Interviewer: The target is an alpha/beta hydrolase family protein from Myxococcota: MPRLLVVPRWAGTPRSDYYPWLVDALAAAPGRPLDPVVVADLPNPGTPRLDTWPPAIARLLGDDPAVLQDTFVLGHSVGCQAALHALAALPAGARVAGMLAVAGWWTVDEPWPTILPWQDNLPDLERVRAAVPRLTVLLTDGDPFTRDYHANAALWRGRLGAEVEVVPGARHFNAAQEPAVLAALLRLASA

The starting minibinder is: MIDVKKMKNFSEYMEAFLEVFKGDEEKIFQLLEAYHDLRSAGLKPDSPEMQNRIQEKIDELLKQ

Predicted starting complex, target first:
């Protein structure tokens, strides 16, 4: 039974957005396809730092290759970047089963100071490609933080070979329920 | 006491959000989302419409 680690958005906690609903939906899903499901409770959610979030994610991932190969990662917004940094830092040869990047980005329109370090400091892309054999990115056509979703999709495809899906009208994926996230996650886990 | 009807750029709005809702990062996030929504709709940061809409959102969040 593969596990899921969820990495929240800026200011996100385990109680934010769709995270509680997703935990409940996966627990109720036939056959419990992802178990356990952990939403990371990361330090200082309004001040995600390159030197705090990725090490905390790495601690939750651990370094056991067998456990990592049965791990899926879901990142949300800045959580996508934090997860990529943590995955790039895994021991050589380690890999996860796959990653879902929800509202992922490489730049933010009109970024604020605690976001800037994440767009200014790329993870090691070669290490990410080696650690993440399957990457799905969910974008939307109206995300207020990343308005040019075509350019965003092109960067995800070009940098990491991602499969990009566009969910109309999802904004920044902040709703209390996000059925498209659940559906994409289940597709990723069943392949 | 923050009056956004004089704000000219994003940095000033961000400073106002941090000052008014210090310690409530979820409300700051909602203001950031509202700001970027209005920018996506074509409103400029120094326009009266932008300023009024953000002030209304601040007032709404203060009532919660």
């Amino acid at each position: 039974m593969p596990r899921l680690l969820v990495v929240p958005r800026w200011a996100g906690t385990p109680r934010s957005d769709y995270y509680p609903w997703l935990v409940d939906a996966l627990a109720a899903a036939p056959g419990r396809p992802l178990d356990p499901v952990v939403v990371a409770d990361l330090p200082n959610p309004g001040t995600p730092r390159l030197d705090t979030w990725p090490p905390a994610i790495a601690r939750l991932l651990g370094d056991d290759p067998a456990v990592l190969q049965d791990t899926f990662v879901l990142g949300h917004s800045v959580g996508c970047q934090a997860a990529l940094h943590a995955l790039a830092a895994l021991p050589a040869g380690a890999r996860v089963a796959g990653m879902l990047a929800v509202a992922g980005w490489w730049t933010v329109d009109e970024p604020w100071p605690t976001i800037l370090p994440w767009q200014d400091n790329l993870p090691d892309l070669e290490r990410v490609r080696a650690a993440v054999p399957r990457l799905t990115v969910l974008l939307t056509d109206g995300d207020p933080f990343t308005r040019d979703y075509h350019a965003n999709a092109a960067l995800w495809r070009g940098r990491l070979g991602a499969e990009v899906e566009v969910v109309p009208g999802a904004r920044h994926f902040n709703a209390a329920q996000e059925p498209a996230v659940l559906a994409a996650l289940l597709r990723l886990a069943s392949a | 006491m923050i009056d956004v009807k004089k704000m000219k750029n994003f940095s000033e709005y961000m400073e106002a959000f941090l000052e008014v809702f210090k310690g409530d990062e979820e409300k700051i996030f909602q203001l950031l989302e509202a700001y970027h929504d209005l920018r996506s709709a074509g409103l400029k940061p120094d326009s009266p419409e932008m300023q009024n809409r953000i002030q209304e959102k601040i007032d709404e969040l203060l009532k919660q």

Designer: Every structure and binding effect here is computed rather than measured.

Interviewer: Do the binder mutations F10D and E33D together improve predicted binding?

Designer: No, they make it far worse, and the variant has no reliable pose. In the starting design, F10 on helix 1 rests against the target's E110 and W112, while E33 on helix 2 touches target F145 and forms a salt bridge with R171. Aspartate replaces an aromatic ring with a charge at one site and shortens the reach at the other. Either could be responsible, and neither is kept.

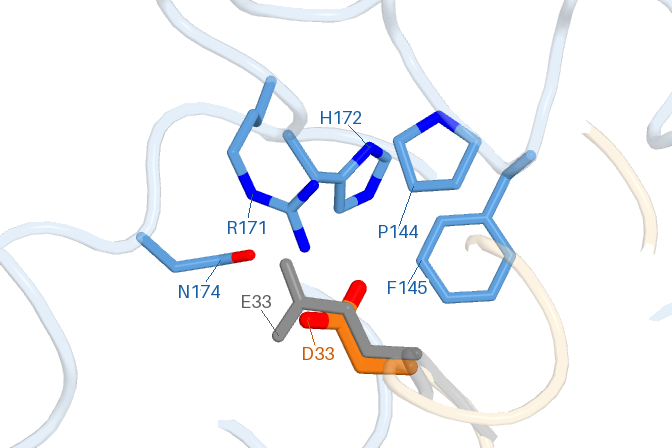
E33D, with the variant laid onto the earlier pose, shows the old side chain in gray, the new in orange, and target residues including F145 and R171 in blue. Here and below, any dashes link polar atoms that lie close in one sampled model; a bond that most other predictions lack is treated as absent in the text.

Interviewer: Weaker or stronger in the prediction: the binder with D37E?

Designer: Stronger. On helix 2, both the old aspartate and the new glutamate lie against the target's P144 and pair with its R171. Those contacts alone don't explain the gain, though the extra methylene may let the charges meet more comfortably. This variant becomes the parent, the design that further mutations build on.

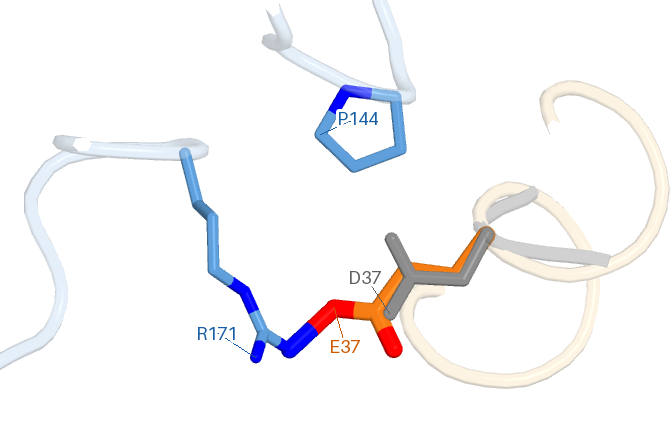
D37E is shown with target P144 and R171.

Interviewer: Is the E25D, E26H variant a weaker or stronger partner for the target?

Designer: Apparently neither, going by the prediction. On helix 2, D25 keeps the hydrogen bond that E25 makes to the backbone of target G46, and also touches A11. H26 gives up the salt bridge from E26 to target R9 and finds no lasting partner. That bridge seems dispensable, at least in this pairing. The parent stays.

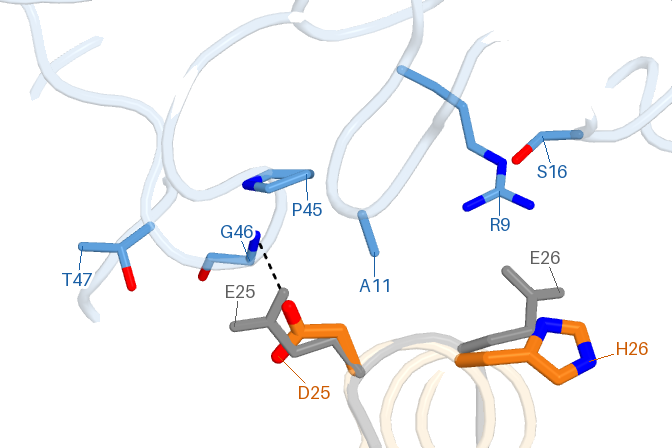
E25D and E26H are shown near target R9, A11 and G46.

Interviewer: Does I2A improve modelled binding?

Designer: No, it's roughly neutral. Position 2 sits in a loop at the binder's N-terminus, and neither isoleucine nor alanine has a steady hold on the target. The mutation is dropped.

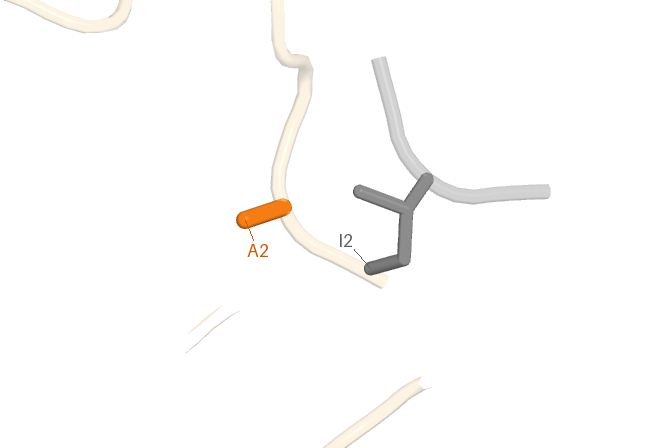
I2A is shown with the old binder laid onto the new pose and no target residue near enough to draw.

Interviewer: Is the binder with F29Y predicted to be weaker or stronger?

Designer: Weaker. The parent's F29, on helix 2, nestles against target R9, W10 and F145. Tyrosine keeps R9 and W10 and adds a hydrogen bond to N174, but loses F145. Accommodating the hydroxyl probably shifts the ring, and the new bond doesn't seem to repay the lost aromatic packing. F29 stays.

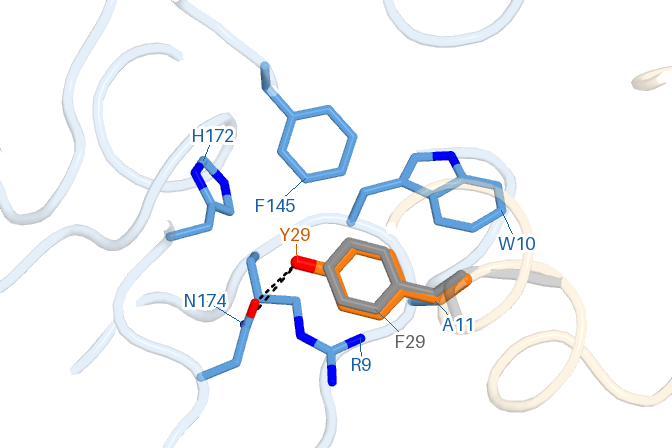
F29Y is shown among target R9, W10, F145 and N174.

Interviewer: Is the E33L, S40A variant a weaker or stronger partner?

Designer: Stronger, the prediction suggests. Both sites are on helix 2. In the current parent, E33 touches target F145 without its earlier salt bridge, and leucine makes that contact with a nonpolar side chain. A40 keeps serine's contact with target R147 and adds P144. Less polar groups plausibly suit the phenylalanine and proline, and both new residues favor a helix, but the credit can't be divided. This is the new parent, carrying D37E too.

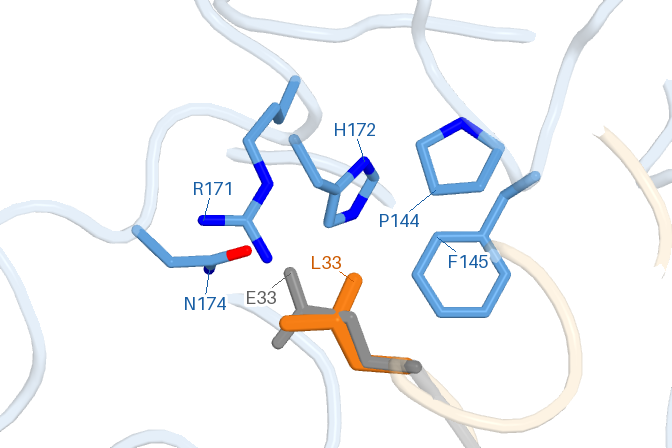
E33L is shown near target P144, F145 and R171.

Interviewer: Do K6E and H36A improve predicted binding?

Designer: No, they're roughly neutral. Binder position 6 is in a loop and has no stable target contact either way. H36, on helix 2, hydrogen-bonds to the backbone of target D109 and E110 and leans on W112, P144 and F145. Alanine retains only P144 and F145, while the binder's L32 picks up F145, which may compensate. The parent is unchanged.

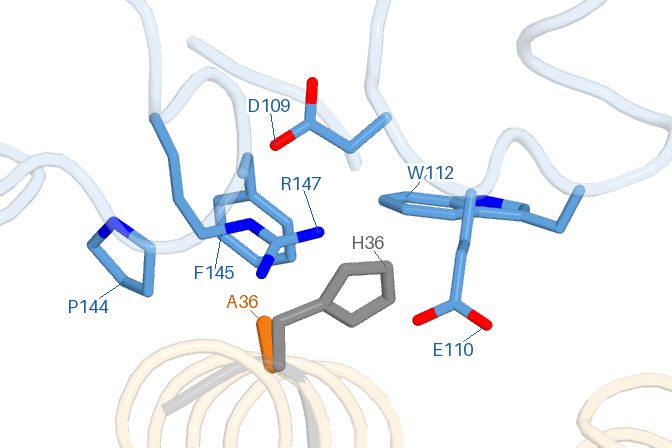
H36A is shown with target D109, E110, W112, P144 and F145.

Interviewer: Weaker or stronger, as modelled: the binder with E37F and R39M?

Designer: Much weaker. F37 still lies against target P144 and R171 but cannot form a salt bridge. Further along helix 2, R39 pairs with target E110, whereas methionine only grazes E110 and R147. The binder's Y35 also lets go of E110, and H36 loses its bond to D109. Removing both charge pairs is a likely cause, though their shares are unknown. Both mutations are discarded.

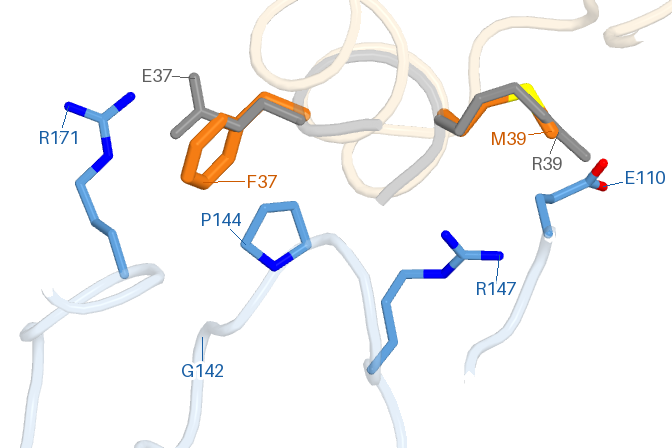
E37F and R39M are shown with target E110, P144, R147 and R171.

Interviewer: Is the F10W, A40D variant a weaker or stronger partner?

Designer: Weaker, it appears from the prediction. The binder's new tryptophan keeps target E110 and W112, reaches P111, and hydrogen-bonds to the backbone of E110 and P111. D40 keeps P144 and R147 and adds a salt bridge to R171. These richer contacts don't explain the decline. The larger ring may fit awkwardly, or aspartate may be costly to bury within a helix. The parent stands.

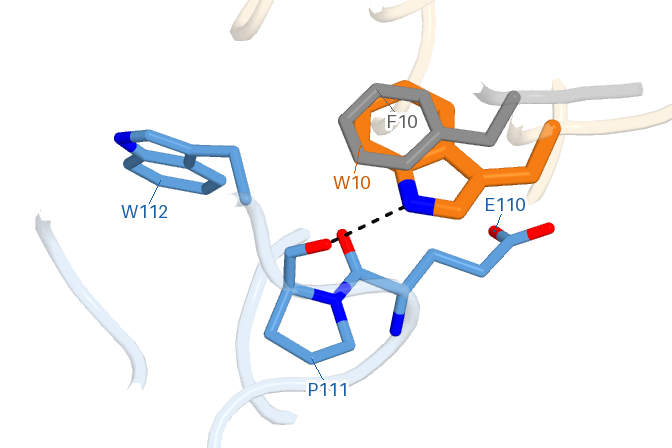
F10W is shown beside target E110, P111 and W112.

Interviewer: Do E19Q and H36A improve computed binding?

Designer: No, it comes out about the same. Position 19, on helix 1, doesn't engage the target with either side chain. A36 again loses the backbone hydrogen bonds and target W112, while binder L32 gains F145. This time binder Y35 also releases target E110, with no clear net cost. Neither mutation is carried forward.

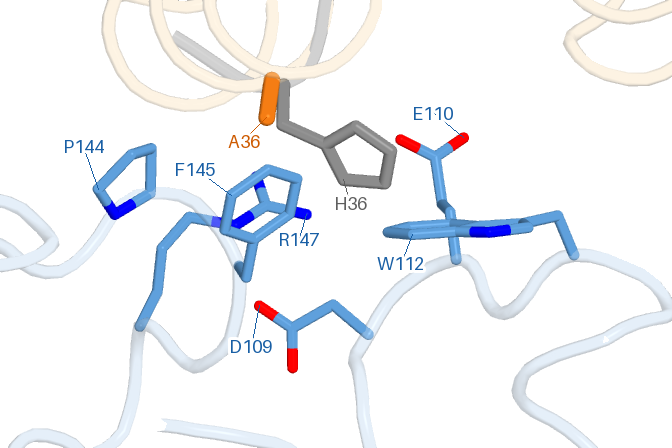
H36A is shown amid target D109, E110, W112 and F145.

Interviewer: Weaker or stronger in the model: the binder with L32Q?

Designer: Far weaker. L32, on helix 2, packs against the target's W10 and W112, while glutamine merely brushes them and F145. Binder F10 also slips off target E110, and H36 loses its bond to that residue's backbone. A polar amide is probably a poor substitute for a branched hydrocarbon between tryptophans. As a lone mutation, it points directly to the importance of L32, which stays.

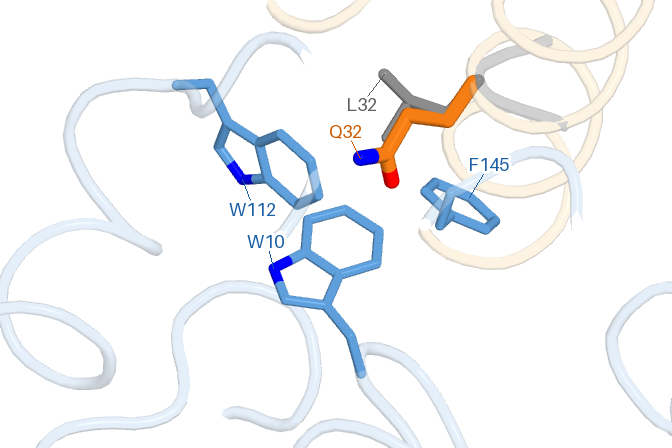
L32Q is shown with target W10, W112 and F145.

Interviewer: Is the R39D variant a weaker or stronger partner?

Designer: Weaker, according to the prediction. The binder's R39 pairs with target E110 but sits near the positive R147. Aspartate reverses this, pairing with R147 and facing a like charge at E110. Binder Y35 loses E110 as well, and A40 loses target P144. I infer that E110 is the more valuable partner, which also fits the step containing R39M. Arginine is retained.

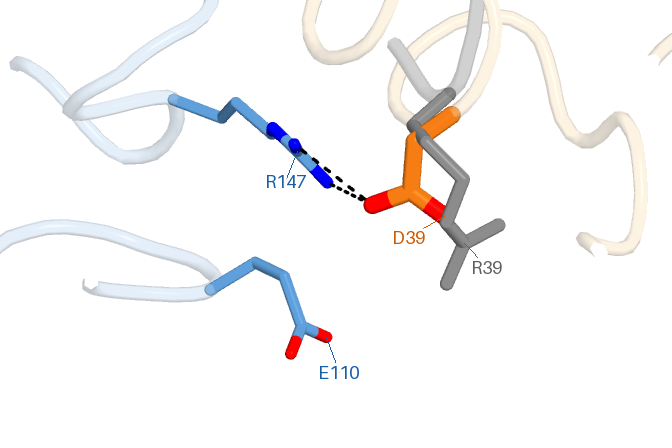
R39D is shown with target E110 and R147.

Interviewer: Do I2A and H36A together improve predicted binding?

Designer: No, they leave it about level. Binder position 2 remains out of contact, and A36 keeps only target P144 and F145, with binder L32 again gaining F145. H36A is tolerated alongside each mutation it has been paired with, so histidine's hydrogen bonds seem to add little overall. The parent stays.

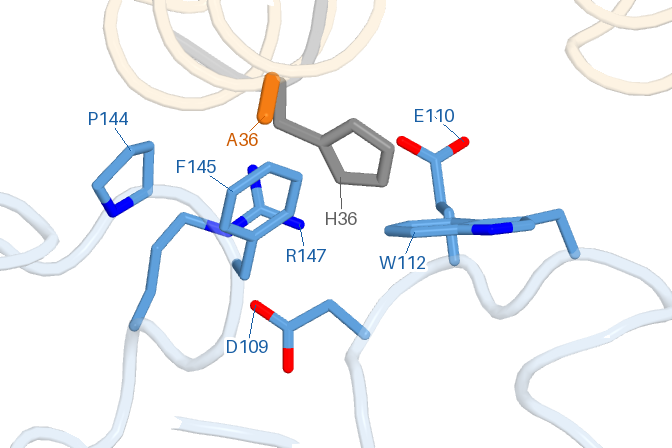
H36A is shown near target E110, W112, P144 and F145.

Interviewer: Weaker or stronger, by prediction: the binder with E25P and E26Q?

Designer: Neither. P25 still touches target G46 but loses the hydrogen bond. Q26 trades the salt bridge with target R9 for a hydrogen bond and is rid of a like-charge neighbor, target D17. These changes may offset each other, or simply matter little. The pair isn't kept.

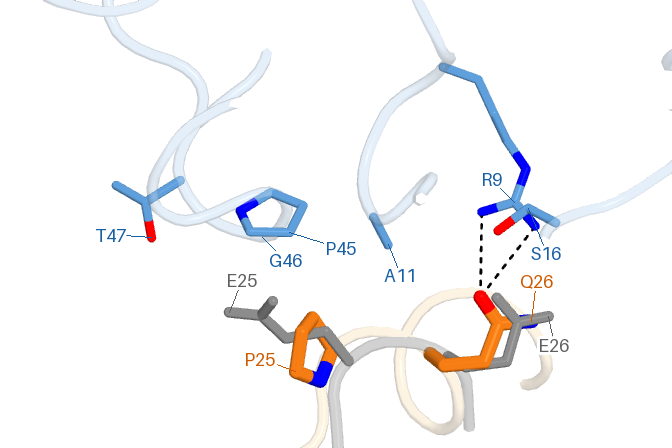
E25P and E26Q are shown near target R9, A11 and G46.

Interviewer: Is the M14F, Q55K variant a weaker or stronger partner?

Designer: Apparently neither, as computed. On helix 1, F14 keeps methionine's contact with target W112 and extends to P113. Position 55, on helix 3, makes no lasting target contact before or after. The ring seems to fit without bringing a benefit, so the parent holds.

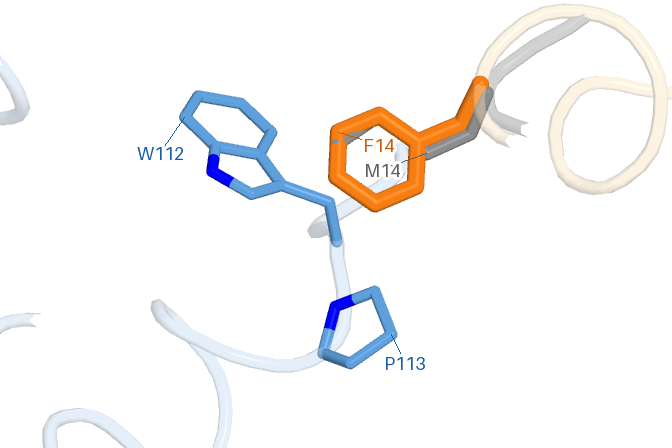
M14F is shown beside target W112 and P113.

Interviewer: Does E25P alone improve predicted binding?

Designer: No, it's roughly neutral. Proline rests on target A11 and G46 without glutamate's hydrogen bond, so that bond looks optional. Proline often disrupts helices, but is probably tolerated this near the start of helix 2. E25 remains.

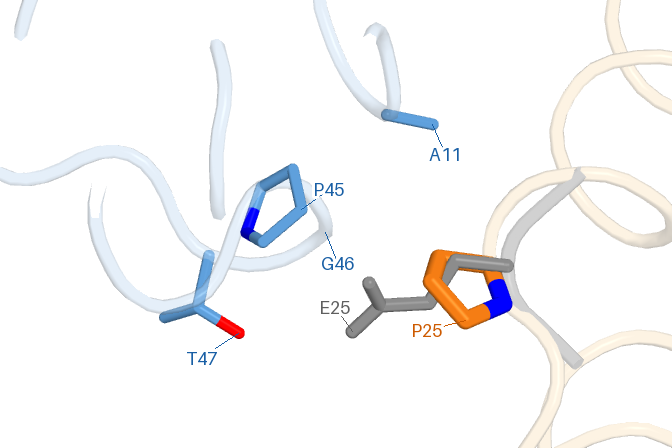
E25P is shown with target A11, P45, G46 and T47.

Interviewer: Weaker or stronger, as modelled: the binder with E25D and L32M?

Designer: Weaker. D25 keeps the bond to target G46 and adds A11, while M32 touches target W10 and W112 as leucine does. However, binder M14 shifts from W112 to W10, and H36 loses its bond to the E110 backbone. Since position 25 tolerates change in other steps, I suspect L32M, though it isn't isolated. Flexible methionine may fill the space less snugly than leucine. Neither is kept.

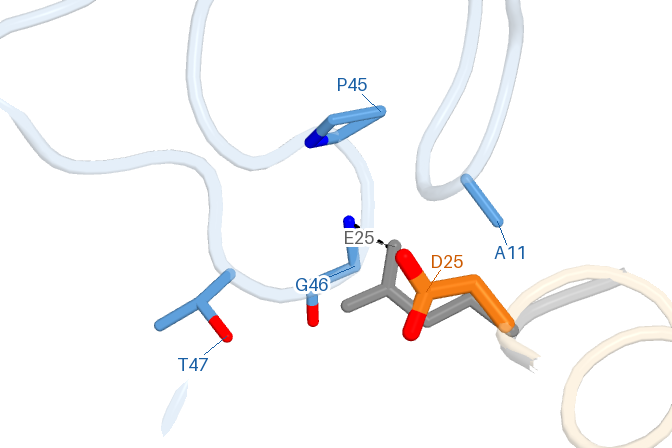
E25D is shown beside target A11, P45, G46 and T47.

Interviewer: Which design is best overall?

Designer: The one with E33L, D37E and S40A, which has a confidently modelled interface and is predicted to bind better than the start: MIDVKKMKNFSEYMEAFLEVFKGDEEKIFQLLLAYHELRAAGLKPDSPEMQNRIQEKIDELLKQ

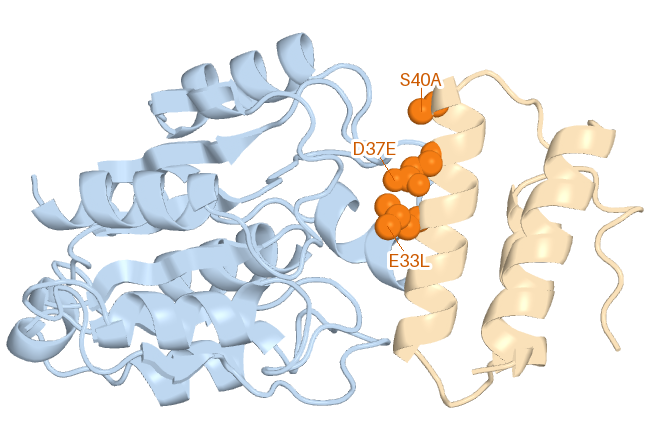
The final complex has the target in pale blue, the binder in pale orange, and the side chains at E33L, D37E and S40A as orange spheres.

Interviewer: What does this target want from a binder?

Designer: The predictions favor a nonpolar face on helix 2 against the target's loop residues W10, W112 and F145. Leucine at binder position 32 and phenylalanine at 29 are central. Leucine at 33 with alanine at 40 extends that face over target F145 and P144, though they are supported only as a pair. F10 on helix 1 is best kept, with the caveat that it never changes alone.

Beside this patch, the predictions favor long charged side chains: glutamate at binder position 37 for target R171, and arginine at 39 for target E110. Binder positions 25, 26 and 36 tolerate the substitutions tried, and those involving 2, 6, 14, 19 and 55 bring no clear gain.

They disfavor a polar amide at 32 and probably methionine too, a hydroxyl on the ring at 29, reversing the charge at 39, and removing the charges at 37 and 39 together. An added hydrogen bond or salt bridge is no guarantee of stronger predicted binding.